# Designing a minibinder against Myroides thioredoxin

The target was thioredoxin from Myroides: MEEFIDFDNLKRPVLVQFYADWCTPCRTLSGIIDHIEEDIEAKVDLIRANIDQCKDLKEEFFVRSVPTMILLNKQGDIYWRQTGVVAPQEIMKHVWQVDKE

The starting binder had 88 residues: SSDDDNEELLEQYERLKEQIKEWLEEYKEKRENGEGGDEEDIMLIKYAIKFIEAFIEQAEELDSEEYQEIIEDLKELLEVLKELLEDS

Modelled complex:
């Protein structure tokens, strides 16, 4: 229920972090995101989606590996997509730019 | 699994280090072209610094010879970023 989002009616851009409990690099990325979470949430909504529990989201965005981050603009279009661990300054660079387009 | 986990974690940190180095190289090119140094660039430098400091602390707690080289590399990178911040 908390993981259900209507991507056709976004109020803000959305950053989706796809993860799995068996995924060691996902834990590293989650730690990075935890440290900058307030700055992320100041600009975009943050969703953390377990691919083993959120089958519809995995299929909708064609997520084939974890971790994967997908940043959607307010129109629901993919602005940025990245697999693997991502340094925090790269995350914030895209978070700050997504609303400018 | 445990030996594989150690190599995977080190590979993750190497990749994160390379991402920061690539960003730094791009930023230096912006500066040479008369661009950069605005408030957003300064904050991106600060995010990289905070991450590197946290990673060095975690890696030192592991007290593992496997992490010594990356710790030294990260400390050098940290110094460059801090000098860049002082010069902005």
């Amino acid at each position: 229920m908390e993981e259900f989002i209507d991507f056709d009616n976004l109020k803000r851009p959305v950053l989706v972090q796809f993860y799995a409990d068996w995924c060691t690099p996902c834990r590293t990325l989650s730690g990075i995101i935890d440290h900058i979470e307030e700055d992320i949430e100041a600009k975009v909504d943050l969703i953390r989606a377990n691919i083993d529990q959120c089958k519809d989201l995995k299929e909708e965005f064609f997520v084939r590996s974890v971790p994967t981050m997908i940043l959607l603009n307010k129109q629901g279009d993919i602005y940025w997509r990245q697999t693997g661990v991502v340094a925090p300054q790269e995350i914030m660079k895209h978070v700050w730019q997504v609303d400018k387009e | 699994s445990s030996d594989d986990d150690n190599e995977e974690l080190l590979e993750q940190y190497e990749r994160l280090k390379e991402q920061i180095k690539e960003w730094l190289e791009e930023y230096k090119e912006k500066r040479e072209n008369g661009e950069g140094g605005d408030e957003e660039d300064i904050m991106l430098i600060k995010y990289a610094i905070k991450f590197i400091e946290a990673f060095i602390e975690q890696a030192e707690e592991l007290d593992s010879e496997e992490y010594q080289e990356i710790i030294e590399d990260l400390k050098e990178l940290l110094e460059v970023l801090k000098e860049l911040l002082e010069d902005s």

Every structure and every effect on binding described here came from computation rather than experiment.

## Candidate 1: M43F and L44M

In the binder's second helix, M43 rested against target W96, while L44 touched target Q89, M92, K93 and W96. The variant's predicted affinity sank far below that of the starting design, which remained the incumbent. No reliable binding position emerged, so neither substitution could be singled out.

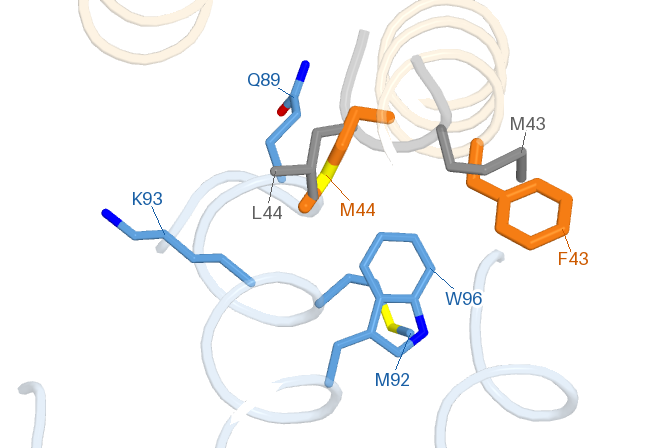
M43F and L44M near target Q89, M92, K93 and W96, with old side chains gray, new ones orange and target residues blue. The close-ups each come from a single predicted structure, whose polar contacts are dashed; a bond that most other predictions lack is treated as absent in the text.

## Candidate 2: E8R and F51I

Binder E8, in the first helix, touched target P25; F51, in the second, touched target I32 and P88. With both substitutions, modelled binding stayed about level, and the incumbent was kept.

The binder shifted. R8 found no consistent partner, while I51 retained the old contacts and added target H35, suggesting that a nonaromatic hydrophobic residue could serve here.

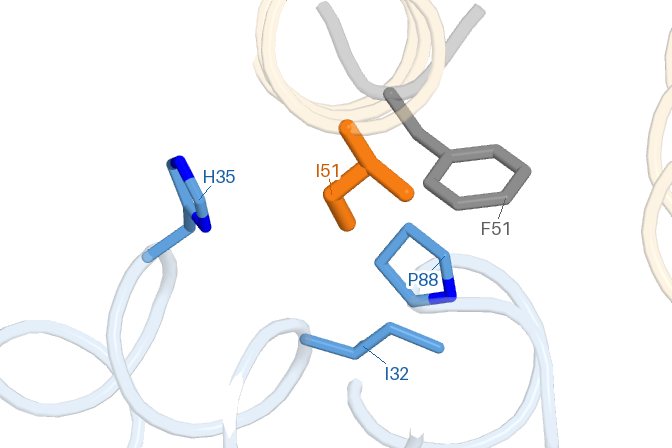
F51I beside target I32, H35 and P88.

## Candidate 3: L16W and L44Y

First-helix L16 nestled against target I32, V85, V86 and A87, and binder L44 lay by target M92 and W96. Making both aromatic greatly weakened predicted binding. The complex had no dependable arrangement, perhaps because the rings overfilled spaces suited to leucine.

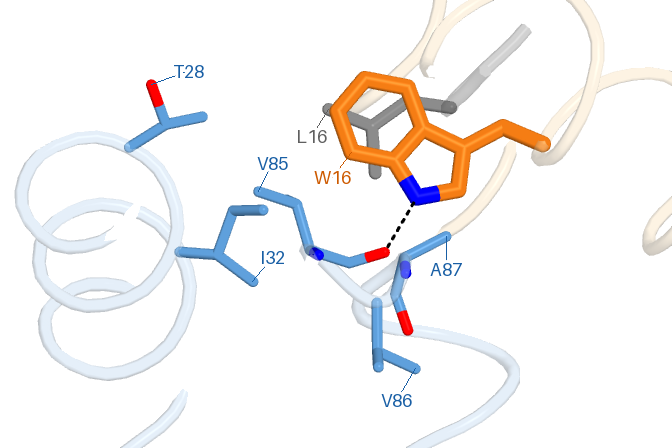
L16W among target T28, I32, V85, V86 and A87.

## Candidate 4: L16F and E40R

Binder L16 occupied that hydrophobic patch, while second-helix E40 touched target W96 and formed a salt bridge with target K100. Computed binding strength seemed far lower than the incumbent's.

The binder moved, F16 kept only target A87, and R40 retained W96 without the salt bridge. Poorer packing and the charge reversal may both have contributed.

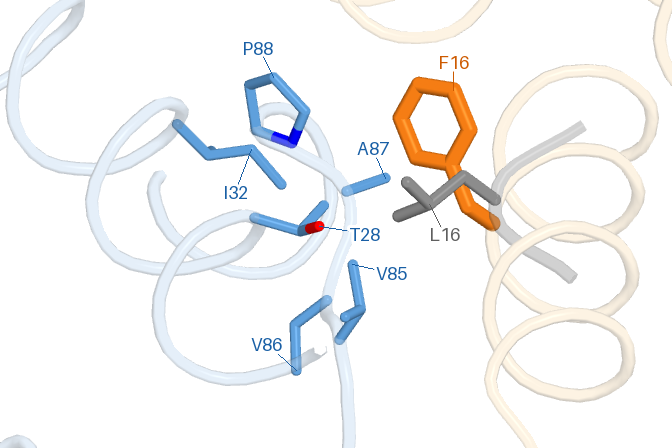
L16F near target I32, V85, V86 and A87.

## Candidate 5: I20Y and M43V

First-helix I20 only grazed target A87 and Q89, and binder M43 leaned on target W96. According to the model, these substitutions likely diminished binding.

Y20 packed against target A87, P88 and Q89, and V43 still reached W96, but binder Y47 lost its W96 contact. Extra packing in one place apparently failed to compensate for changes elsewhere.

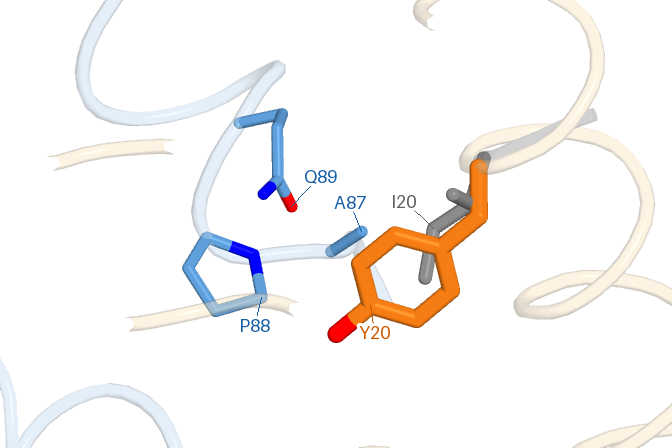
I20Y beside target A87, P88 and Q89.

## Candidate 6: E40R and L44F

Binder E40 and L44 both touched target W96, with E40 also pairing with target K100. In the prediction, replacing them made the binder much less sticky. No trustworthy placement was found. Arginine could have repelled the lysine, and phenylalanine may have fitted the leucine's site poorly.

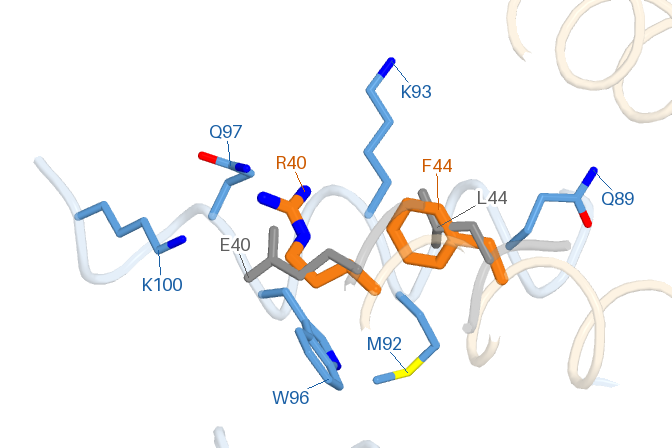
E40R and L44F near target M92, K93, W96 and K100.

## Candidate 7: L44H and F51E

Binder L44 lay along the target helix bearing M92, and F51 covered target I32 and P88. Expected affinity fell far below the incumbent's. The binder could not be placed with confidence; polar side chains were plausibly ill suited to these largely nonpolar contacts.

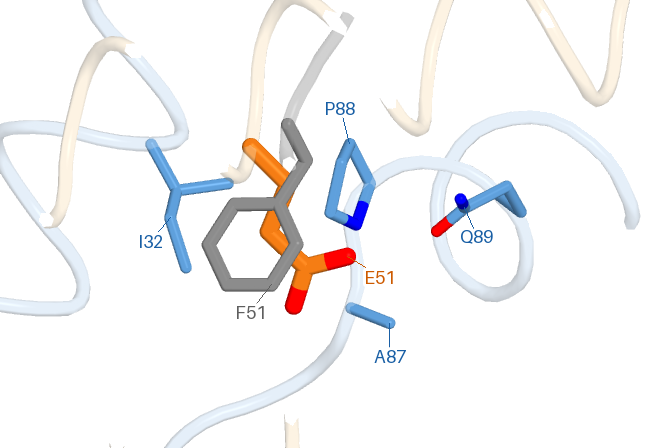
F51E near target I32, A87, P88 and Q89.

## Candidate 8: E40D and Y47Q

Binder E40 paired with target K100. Second-helix Y47 spanned target I36, D39, Q89, M92 and W96, hydrogen bonding to D39. Given these substitutions, predicted binding dropped sharply.

D40 kept its charge but lost the salt bridge, presumably for lack of reach. Q47 touched only target H35 and I36, suggesting that glutamine could not replace the broad aromatic face.

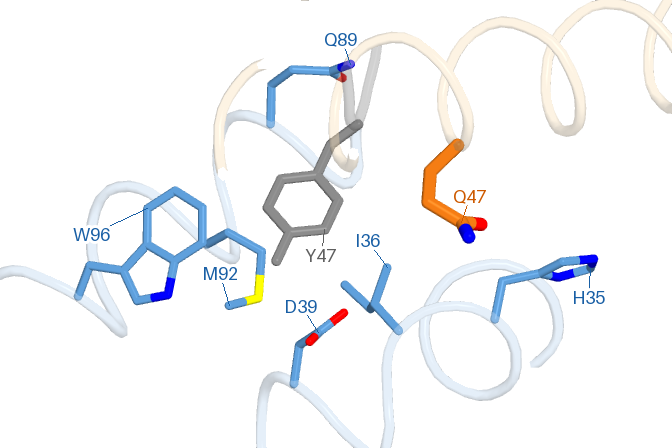
Y47Q among target H35, I36, D39, M92 and W96.

## Candidate 9: I20L and F51S

Binder I20 brushed target A87 and Q89, while F51 sat against target I32 and P88. The modelled effect of this pair was to weaken binding severely.

L20 packed against A87, but S51 hardly reached either former partner. Since a candidate with isoleucine at position 51 had held level, lost hydrophobic bulk was a likely cause.

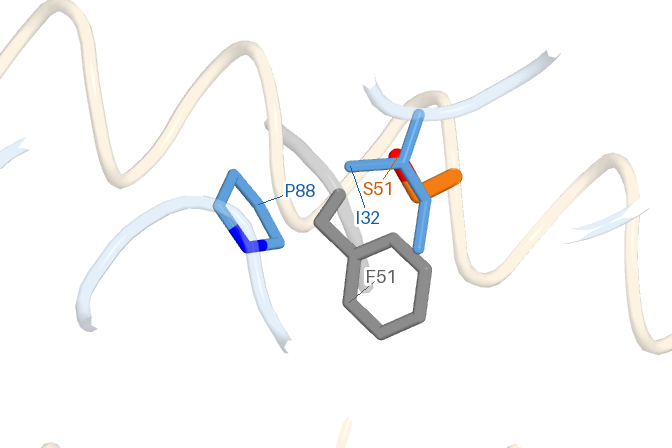
F51S beside target I32 and P88.

## Candidate 10: D5E and W23F

In the binder's first helix, D5 skimmed target T24 and W23 rested on target Q89. Predicted binding strength was higher than the incumbent's, and both substitutions were carried forward.

E5 had no steady partner in this model, and F23 still touched Q89. These contacts did not explain the gain or reveal which substitution produced it.

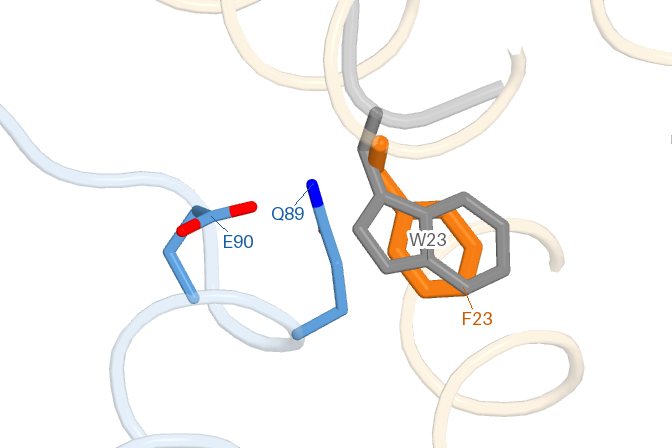
W23F near target Q89 and E90.

## Candidate 11: L16V and E40R

In the new incumbent, L16 still touched target I32, V85, V86 and A87, and E40 still paired with target K100. The model indicated that these substitutions greatly diminished binding.

The shorter V16 lost I32 and V86. R40 hydrogen bonded to the backbone of target W96 but sat near the positive target residues K43 and K100. Incomplete packing and charge repulsion probably outweighed the new bond.

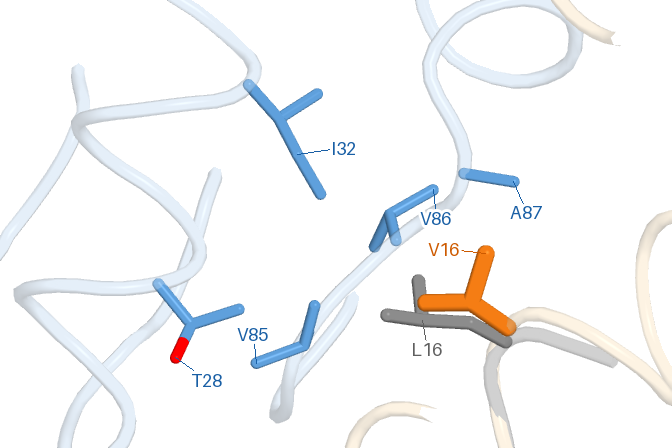
L16V among target I32, V85, V86 and A87.

## Candidate 12: L16F and I20N

Binder L16 filled the patch around target V86, with I20 a helical turn away, lightly touching target A87 and Q89. The substitutions left the modelled binder far less sticky.

N20 hydrogen bonded to Q89, but F16 again kept only A87. With both larger and smaller replacements losing contacts, leucine's shape appeared to matter.

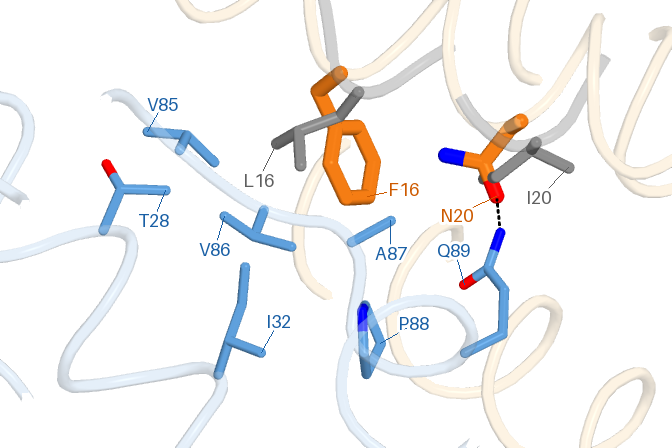
L16F and I20N near target I32, V85, V86, A87 and Q89.

## Candidate 13: F23M and E40P

Binder F23 touched target Q89, and E40 engaged target W96 and K100. The variant's computed affinity fell below the incumbent's.

M23 preserved the Q89 contact, whereas P40 scarcely reached W96 and could form no salt bridge. That loss may have accounted for the decline; proline can also disturb a helix.

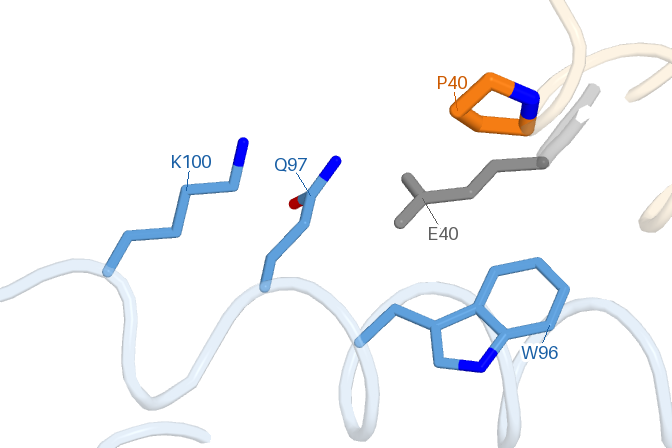
E40P beside target W96, Q97 and K100.

## Candidate 14: Q12A and K50R

First-helix Q12 touched target P25 and V85 and hydrogen bonded to target T28; second-helix K50 had no lasting target contact. With these substitutions, predicted binding rose, and the candidate became the incumbent.

A12 retained V85, and R50 remained without a steady partner. Binder E8 gained packing and a hydrogen bond with target T24, and binder Y13 settled against T28. The small alanine may have let its neighbors approach, although neither substitution was tested alone.

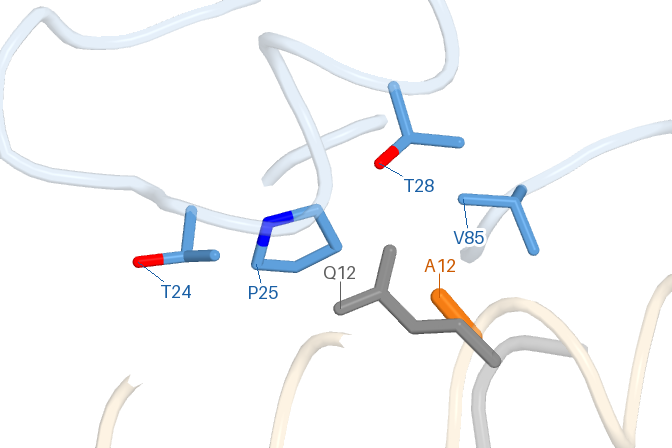
Q12A among target T24, P25, T28 and V85.

## Candidate 15: I20V and L44F

Binder I20 made glancing contact with target A87 and Q89, while L44 met target Q89, M92, K93 and W96. The pair weakened computed binding drastically. As with every replacement of L44, no convincing complex formed, pointing to a strict shape requirement there, though each came with a second substitution.

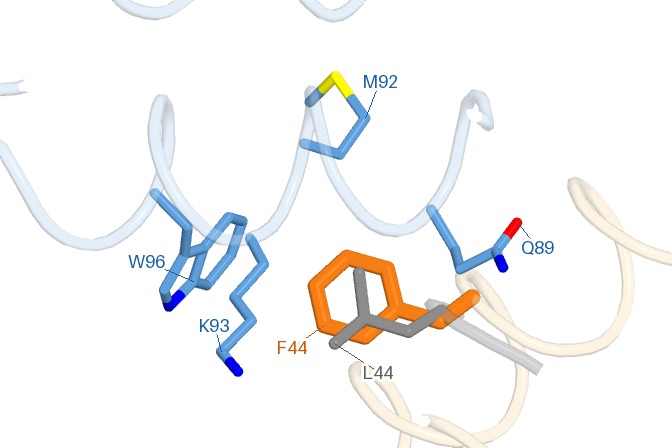
L44F among target Q89, M92, K93 and W96.

## Candidate 16: E5H and Q19F

In this incumbent's first helix, E5 formed a salt bridge with target R27. Binder Q19 hydrogen bonded to the backbone of target V85 and A87 and touched V86 and A87. The variant's predicted binding strength was much lower.

Its position on the target was unresolved. Phenylalanine cannot make the amide's hydrogen bonds, and histidine lacks glutamate's negative charge, so either loss could have mattered.

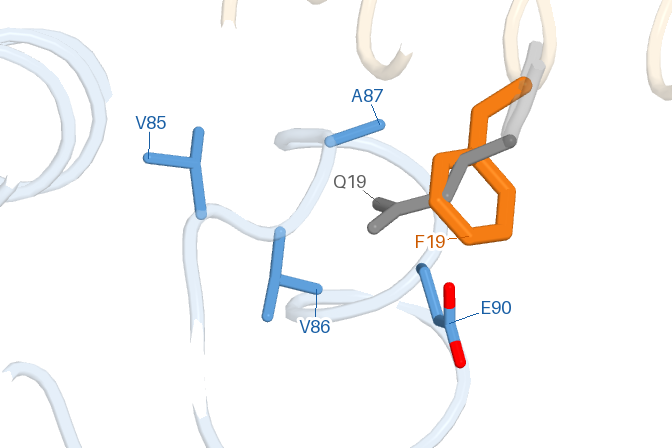
Q19F near target V85, V86, A87 and E90.

## Candidate 17: I20V and F23Y

Binder I20 lay at the fringe of target A87 and Q89, and F23 rested on Q89. By the model's account, these substitutions likely reduced binding.

Both new residues kept similar contacts. Binder R15 gained target T83 and V85, while binder Y13 lost target T28 and binder Y47 lost target P88. These mixed changes offered no clear explanation.

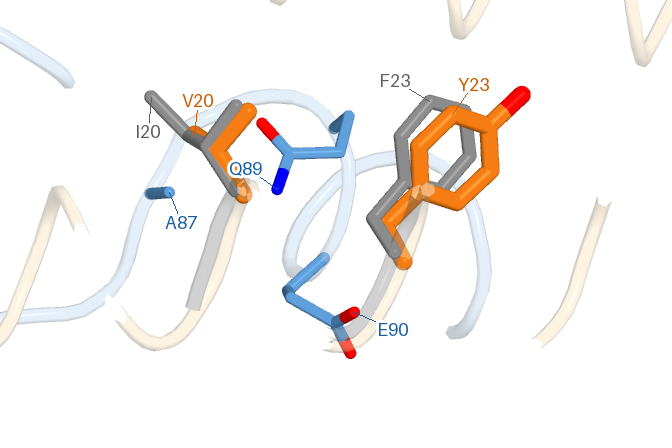
I20V and F23Y beside target A87, Q89 and E90.

## The final design: D5E, Q12A, W23F and K50R

Candidate 14 was the best overall, with predicted binding far stronger than that of the starting design.

Its sequence was: SSDDENEELLEAYERLKEQIKEFLEEYKEKRENGEGGDEEDIMLIKYAIRFIEAFIEQAEELDSEEYQEIIEDLKELLEVLKELLEDS

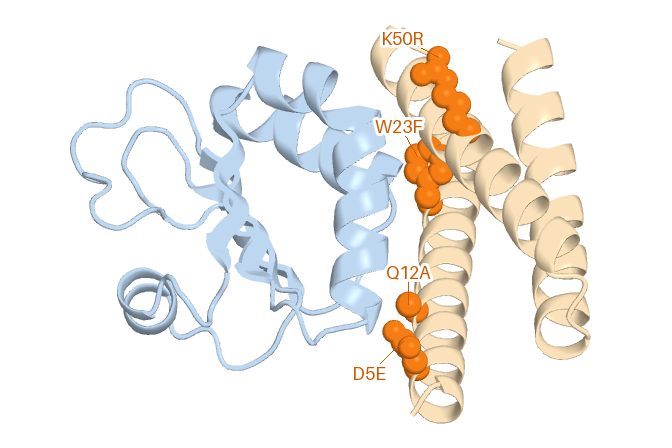
The final complex, with the target pale blue, the binder pale orange and the side chains changed from the start as orange spheres.

## What this target wanted from a binder

On the binder's first helix, the predictions favored leucine at 16 against target I32 and V85 to A87, and glutamine at 19 for hydrogen bonds to the target backbone. They also favored glutamate at 5 together with phenylalanine at 23, and a small alanine at 12 together with second-helix arginine at 50.

On the second helix, they favored glutamate at 40 to reach target K100, methionine at 43 and leucine at 44 against target W96, tyrosine at 47 for broad packing and a hydrogen bond to target D39, and a sizable hydrophobic residue at 51 over target I32 and P88.

Because substitutions came in pairs, these preferences remained inferences. The predictions argued most consistently against replacing either leucine, shortening or reversing the acidic side chain at 40, and making position 51 polar.